Mutating an antibody Fv against a Thomasclavelia DNA-packaging protein

The target was a DNA-packaging protein from Thomasclavelia, possibly a single domain of it: MDQKNKSFYLEKIKILLDIDDTDIYDSKIEILLSGAINTLKKAGIPEIEKDSELATNYAICLALETSKLMDMDFNSDILQRLYITSVVTLRTEFTDEK

The starting Fv, with heavy (H:) and light (L:) chains each numbered sequentially, was: VH: EVQLVESGGGLVKPGGSLKLSCTASGFTFSKYDMSWVRQTPEKRLEWVAFISKDGSEKYYPDTVKGRFTISRDNAENTLYLQMSSLKSEDTAIYYCARAFYRIIKYWGLGTTLTVSS VL: DIQMTQSPSSLSASLGGRVTITCKASQDVYRDLAWYQHKPGKGPRLLIHYAALLRPGIPSRFSGSGSGRDYSFSISNLEPEDVATYYCLQDYDGYSFGAGTKLELK

A model of the two together, with the target as the first chain:
């Protein structure tokens, strides 16, 4: 993932997890982002470009995957529901075509 | 605590100029994009200007393009709006707003500009 | 320019009641939609972003939903502190606010 896409997804992850008020997690998110991307690839979701109409669905998936790895006390049933919908949407887009 | 304090509003005649300031505290100012948003007497909210965190990108709606200039001084934690060729339609409460990837989470209390003969 | 059509312009409801406000965008905004509360003498307060994500500290009686062009915002168990004007904002392409909905209690 190139640097512009990494910066875009870092910012989206921070806003989705409501930690954009601080940069103390930035280095940890950047490290964990590679793991989250690989987890999603194994689930049939390729890397998504920041300009894609699917970029926000991908960002939601990345946010939840990184939050699990960060062991954050982030309780959002709404984010969990958005994650499920986003995974379904993304898998549908790439099933049998990848 | 995030605080945004606007100042510099006042009464100006049509065709006049005014510069608004916004002093930021409680966060690392240079890490955030900033915007100006105004509330008209009709209670409508209108975006007025955007500036990126390093000041390299500035955007305006057509209604103010060419008349308003947004700027920032990251060393002084201050956001500015230079307004010229003011019209009666520019009468509003002007809010300083902090953005992170377009999401506006924090707003100031506003400063009032009145453009009247 | 993306136009946001917010309805209704005003509401009157009873304590403990429920109200719903809608915003329709002139094009798909891909859930890049926020809801703000605005009280006189204060700056607007972000309640919800990405159509449905409540900020920490915002009561769960506030909710948002929608996708595409059609978005809704609801308040349940209305309290006196909910008297305010509410605005939607799209931040997908530029910023466009709805016209606002003034909420009053009976």
């Amino acid at each position: 993932m190139d640097q512009k896409n990494k910066s875009f997804y870092l910012e989206k992850i921070k806003i989705l997890l409501d930690i954009d008020d601080t940069d103390i997690y930035d280095s940890k998110i950047e490290i964990l982002l590679s793991g989250a991307i690989n987890t999603l690839k194994k689930a049939g979701i390729p890397e998504i470009e920041k300009d894609s109409e699917l970029a926000t669905n991908y960002a939601i998936c990345l946010a939840l995957e990184t939050s699990k790895l960060m062991d954050m006390d982030f309780n959002s049933d709404i984010l969990q529901r958005l994650y499920i919908t986003s995974v379904v949407t993304l898998r549908t887009e790439f099933t049998d075509e990848k | 605590e995030v605080q945004l304090v606007e100042s510099g509003g006042g009464l100006v005649k049509p065709g006049g100029s005014l510069k608004l300031s916004c002093t930021a505290s409680g966060f690392t100012f240079s890490k955030y994009d900033m915007s100006w948003v105004r509330q008209t007497p009709e209670k409508r909210l209108e975006w007025v200007a955007f500036i990126s965190k390093d000041g390299s990108e500035k955007y305006y709606p057509d209604t103010v393009k060419g008349r308003f200039t947004i700027s920032r001084d990251n060393a002084e934690n201050t956001l500015y709006l230079q307004m010229s060729s003011l019209k009666s339609e520019d009468t509003a409460i002007y809010y300083c707003a902090r953005a992170f990837y377009r999401i506006i989470k924090y707003w100031g209390l506003g400063t009032t500009l009145t453009v009247s003969s | 320019d993306i136009q946001m059509t917010q309805s209704p312009s005003s509401l009157s409801a009873s304590l403990g009641g429920r109200v719903t406000i809608t915003c329709k965008a002139s094009q798909d905004v891909y859930r890049d939609l926020a809801w703000y509360q605005h009280k006189p003498g204060k700056g607007p307060r972000l309640l919800i972003h990405y159509a449905a994500l409540l900020r920490p500290g915002i009561p769960s009686r506030f909710s948002g939903s929608g996708s595409g062009r059609d978005y809704s915002f609801s308040i349940s168990n209305l309290e006196p502190e909910d008297v305010a004007t509410y605005y939607c904002l799209q931040d997908y392409d530029g910023y466009s606010f709805g016209a606002g909905t003034k909420l009053e209690l009976k």

All structures and binding effects here are model predictions, and experiments might show otherwise.

The first mutant, carrying H:Y32W and H:K105R, fell far short of the starting reference in predicted binding. Both residues had faced an acidic target loop: H:Y32 in CDR-H1 hydrogen-bonded to the backbone of D20 and D21, and H:K105 in CDR-H3 formed salt bridges with D18 and D20. The mutant could not be placed reliably on the target. Since arginine kept the charge, bulk or hydrogen-bond geometry may have been at fault.

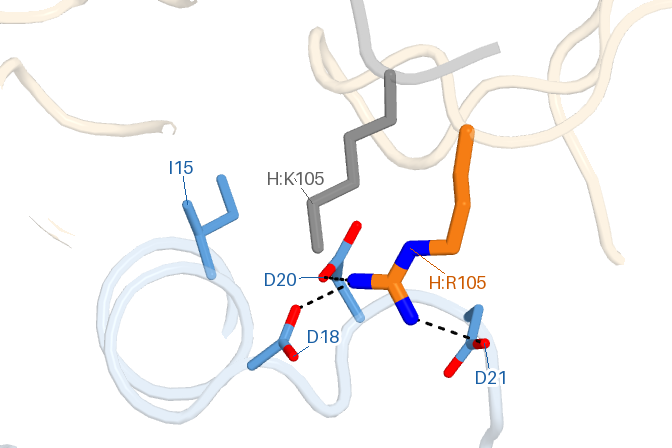
H:K105R beside target D18, D20 and D21, with the old side chain gray, the new one orange and target residues blue. Only one of the repeated predictions is pictured each time, with dashes for its possible hydrogen bonds; the text counts only contacts that most of the models share.

The H:K53R and L:L53R mutant was predicted to bind much worse, with no dependable pose. In the reference, H:K53 in CDR-H2 paired with target E11, and L:L53 in CDR-L2 lay against target I78, L79 and L82. A charge on that hydrophobic patch seemed the likelier problem, though the mutations were not separated.

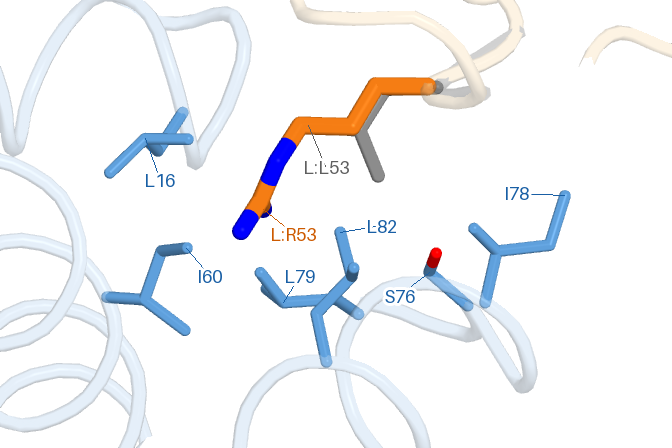
L:L53R, laid onto the earlier design's pose, near target I78, L79 and L82.

L:R31Y with L:D91T was likely detrimental to binding. L:R31 in CDR-L1 had only grazed target L82, and L:D91 in CDR-L3 had no lasting contact. The mutant's placement was uncertain, and the old contacts did not explain the loss.

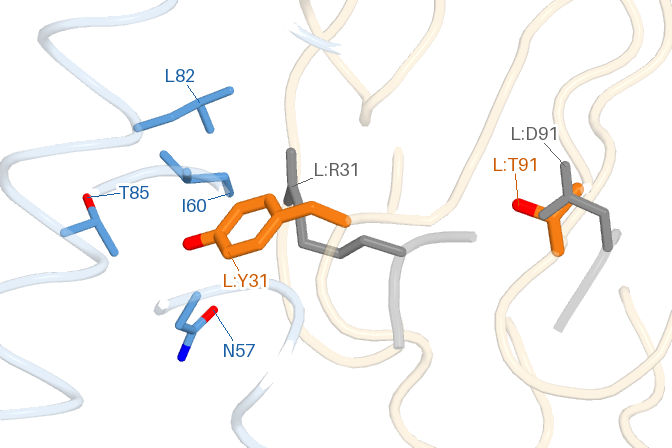
L:R31Y and L:D91T with target N57, I60, L82 and T85.

H:F100R with H:I103M pushed predicted binding downward and left the pose unresolved. In CDR-H3, H:F100 had rested on target E11, K14, I15 and D20, with H:I103 also against I15. Two flexible side chains, one charged, probably covered that isoleucine less well.

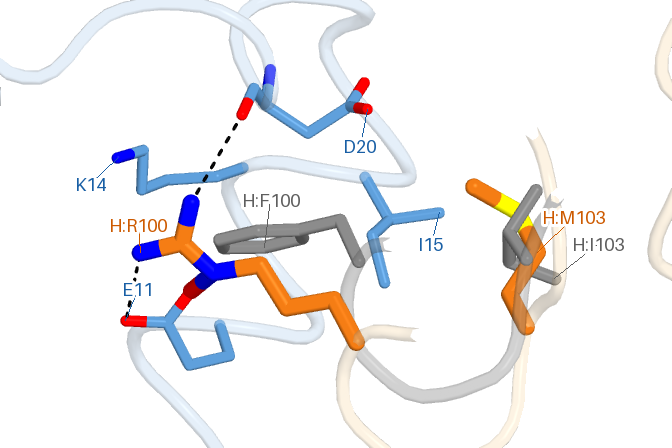
H:F100R and H:I103M around target E11, K14, I15 and D20.

Taken as a pair, H:F100I and L:R31I appeared to disfavor binding in the model, which gave no trustworthy pose. Isoleucine kept H:100 hydrophobic but may have lacked the ring's reach from target E11 to D20. L:R31 had little contact to lose, though its replacement could also have contributed.

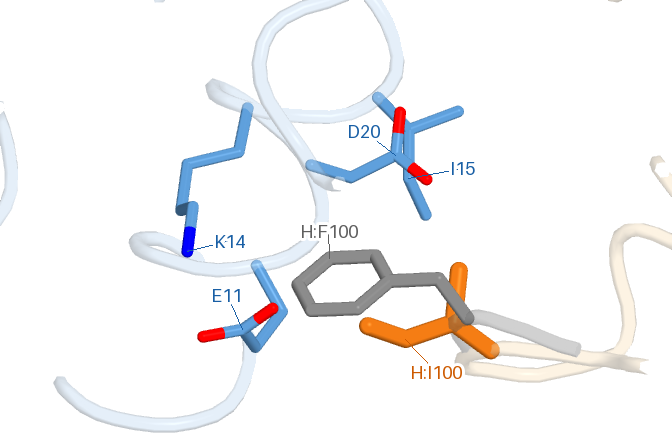
H:F100I beside target E11, K14, I15 and D20.

In simulations of the complex, the H:F100E and L:D32E mutant bound far less favorably than the reference, and its position was unclear. Glutamate at H:100 would put a negative charge near target E11 and D20 in place of a packing ring. The other mutation lengthened the CDR-L1 acid that had formed a salt bridge with target K12.

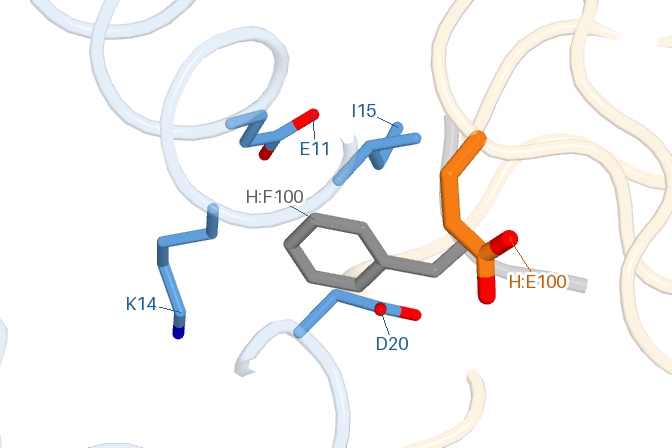
H:F100E among target E11, K14, I15 and D20.

The mutant carrying L:D32N and L:L53M trailed the reference badly in computed binding, with no reliable pose. Asparagine removed the charge that paired with target K12, while methionine replaced the branched leucine on target I78, L79 and L82. Either seemingly mild change could have been responsible.

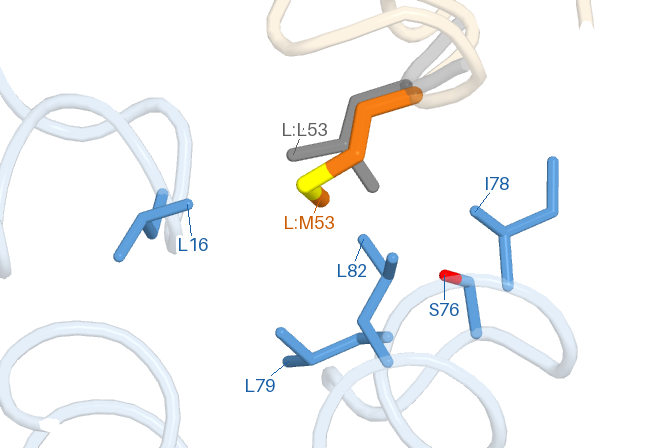
L:L53M near target L16, I78, L79 and L82.

The H:K105P and L:Y50R mutant was expected to bind much worse, and its pose was uncertain. Proline could not keep the lysine's salt bridges to target D18 and D20, and might have distorted CDR-H3. Arginine brought a charge to CDR-L2 where a ring had covered target T56, I60 and L82.

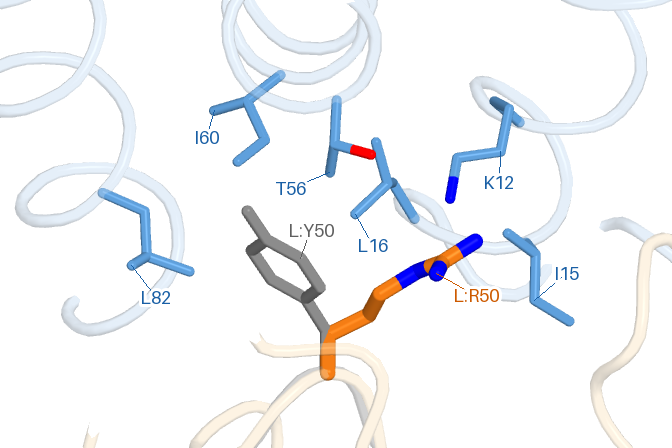
L:Y50R, overlaid on the earlier design's pose, near target T56, I60 and L82.

H:Y32R with H:Y101R was likely very damaging to binding, and no convincing complex emerged. H:Y32 had held the target backbone at D20 and D21, and H:Y101 in CDR-H3 had lain against target F8, E11 and K12. Nearby acids evidently did not suffice to make arginines welcome, and the one at H:101 may have been repelled by K12.

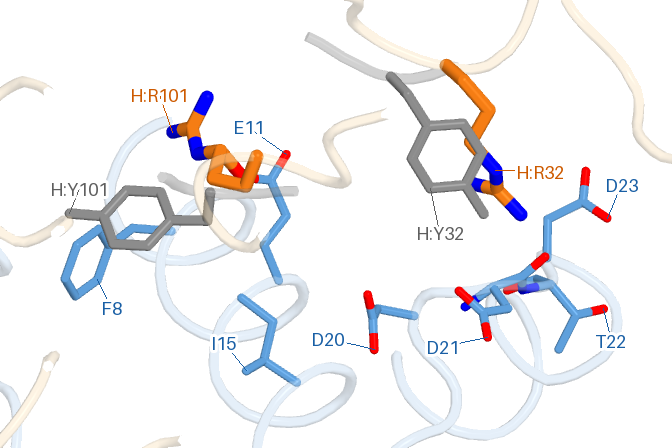
H:Y32R and H:Y101R with target F8, E11, D20 and D21.

H:Y106S with L:Y50S drove predicted binding sharply downward, again without a settled pose. H:Y106 in CDR-H3 had both packed against and hydrogen-bonded to target D21. Serine was probably too short to do that, or to cover target T56, I60 and L82 from L:50.

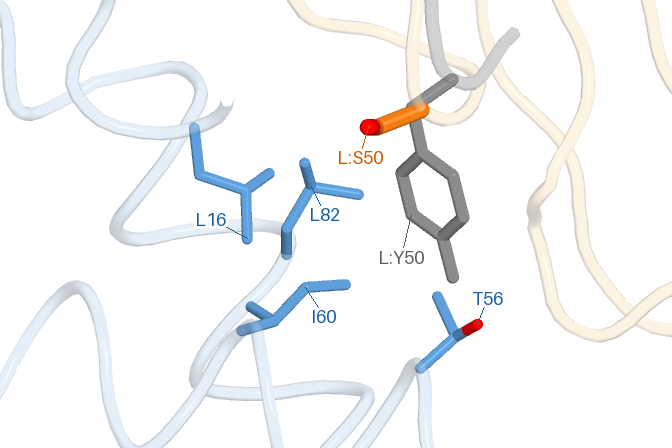
L:Y50S facing target L16, T56, I60 and L82.

Together, H:Y101D and L:D91N appeared to favor binding strongly in the model, and this mutant became the reference. H:D101 gave up the tyrosine's packing on target F8 and E11, but lay against K12 and I15 and formed a salt bridge with K12. That pairing plausibly outweighed its closeness to the like-charged E11. L:N91 made no lasting contact, like the aspartate before it, though an indirect contribution remained possible. Elsewhere, L:D32 lost its bridge to K12, H:Y32 lost its hydrogen bond to the D21 backbone, and H:K105 gained a bridge to D21.

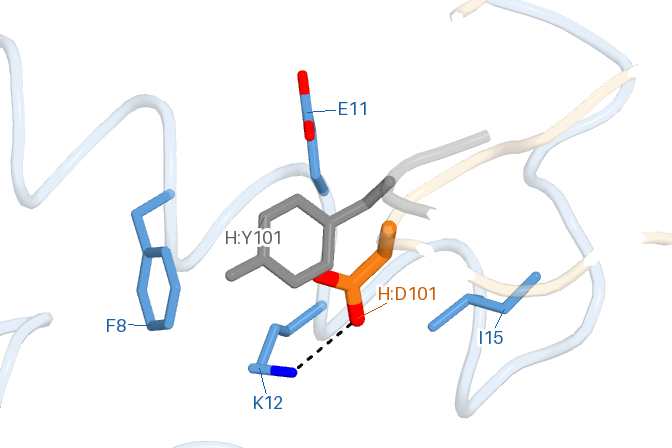
H:Y101D beside target F8, E11, K12 and I15.

In simulations, the H:A99L and H:D101Y mutant bound far less favorably than the new reference and could not be positioned with confidence. Restoring tyrosine removed the salt bridge to target K12, consistent with the aspartate mattering. However, H:A99 had no stable target contact, and a leucine there could also have disturbed CDR-H3.

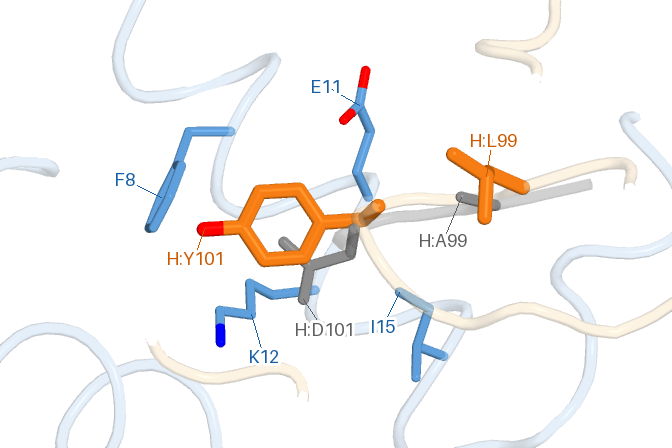
H:D101Y and H:A99L with target F8, E11, K12 and I15.

The mutant carrying H:Y32V and L:D32L fell well below the reference in predicted binding, with no secure pose. Valine had no hydroxyl to maintain the hydrogen bond to the target D20 backbone. L:D32 by then only brushed target T56, so the heavy-chain mutation was the more obvious suspect.

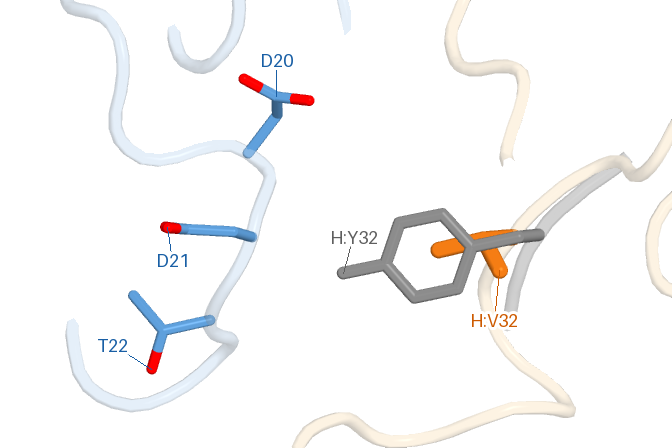
H:Y32V next to target D20, D21 and T22.

The L:R31I and L:D32P mutant was predicted to bind better and became the reference. Two charged CDR-L1 residues that had scarcely reached the target gave way to nonpolar ones, both resting on target T56. L:Y50 gained a hydrogen bond to K12 and packing on I15 while leaving L82, and H:K105 gained contact with I15 but lost its D21 bridge. Proline may have stiffened the loop in a useful shape. L:R31I had earlier lost alongside H:F100I, so its effect could not be judged apart from its partners.

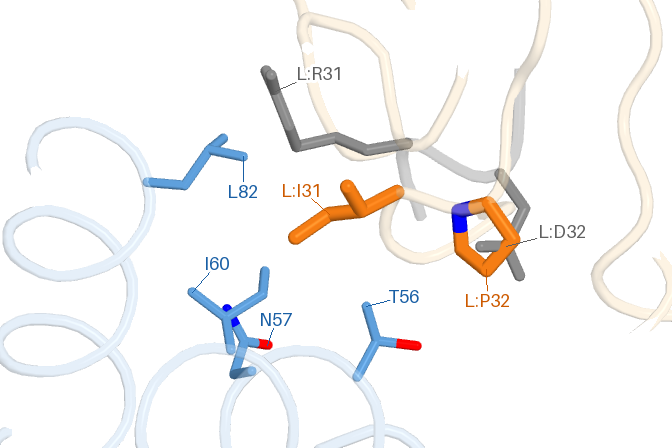
L:R31I and L:D32P with target T56, N57, I60 and L82.

L:Y30H with L:Y50F was likely beneficial for binding, and both mutations were kept. L:H30 in CDR-L1 still lay against target E53 but lost the tyrosine's hydrogen bond to it. L:F50 stayed on target I15, L16 and T56 without the hydrogen bond to K12, and L:I31 now also reached I60. A purely nonpolar ring may have suited this patch better, although the contacts did not clearly explain the gain.

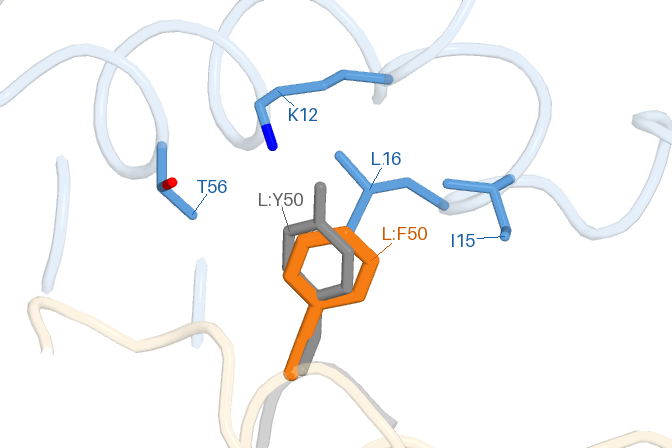
L:Y50F among target K12, I15, L16 and T56.

That mutant was the best overall, with a confidently modelled interface and far better predicted binding than the start. It carried H:Y101D, L:Y30H, L:R31I, L:D32P, L:Y50F and L:D91N: VH: EVQLVESGGGLVKPGGSLKLSCTASGFTFSKYDMSWVRQTPEKRLEWVAFISKDGSEKYYPDTVKGRFTISRDNAENTLYLQMSSLKSEDTAIYYCARAFDRIIKYWGLGTTLTVSS VL: DIQMTQSPSSLSASLGGRVTITCKASQDVHIPLAWYQHKPGKGPRLLIHFAALLRPGIPSRFSGSGSGRDYSFSISNLEPEDVATYYCLQNYDGYSFGAGTKLELK

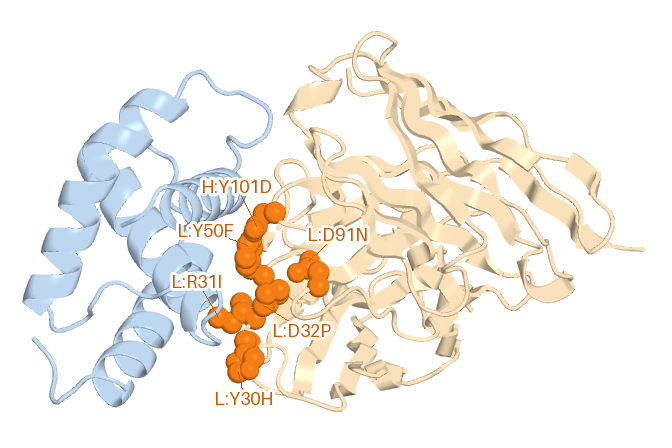
The final complex, with the target pale blue, the binder pale orange and side chains that differ from the start as orange spheres.

Every mutant changed two residues, so the preferences at single positions remained inferences. Along the target's acidic loop, the predictions favored positive charges and tyrosines: H:R98 and H:K105 paired with D20 and D21 in the final model, H:K31 paired with D23, and H:Y32 and H:Y106 supplied hydrogen bonds. On the adjoining helix they favored matched charges, with H:K53 opposite E11 and an aspartate at H:101 opposite K12.

The rest of the site called mainly for nonpolar cover. The predictions favored H:F100, H:I103 and L:H49 around target I15, a phenyl ring at L:50 over I15, L16 and T56, and leucine at L:53 on I78, L79 and L82. In CDR-L1 they favored isoleucine at L:31 against T56 and I60, with proline beside it and histidine at L:30 against E53. They argued against placing charges on the hydrophobic patches, replacing H:F100 or H:Y32, shrinking interface rings to serine, and assuming that a swap as mild as lysine to arginine would be harmless.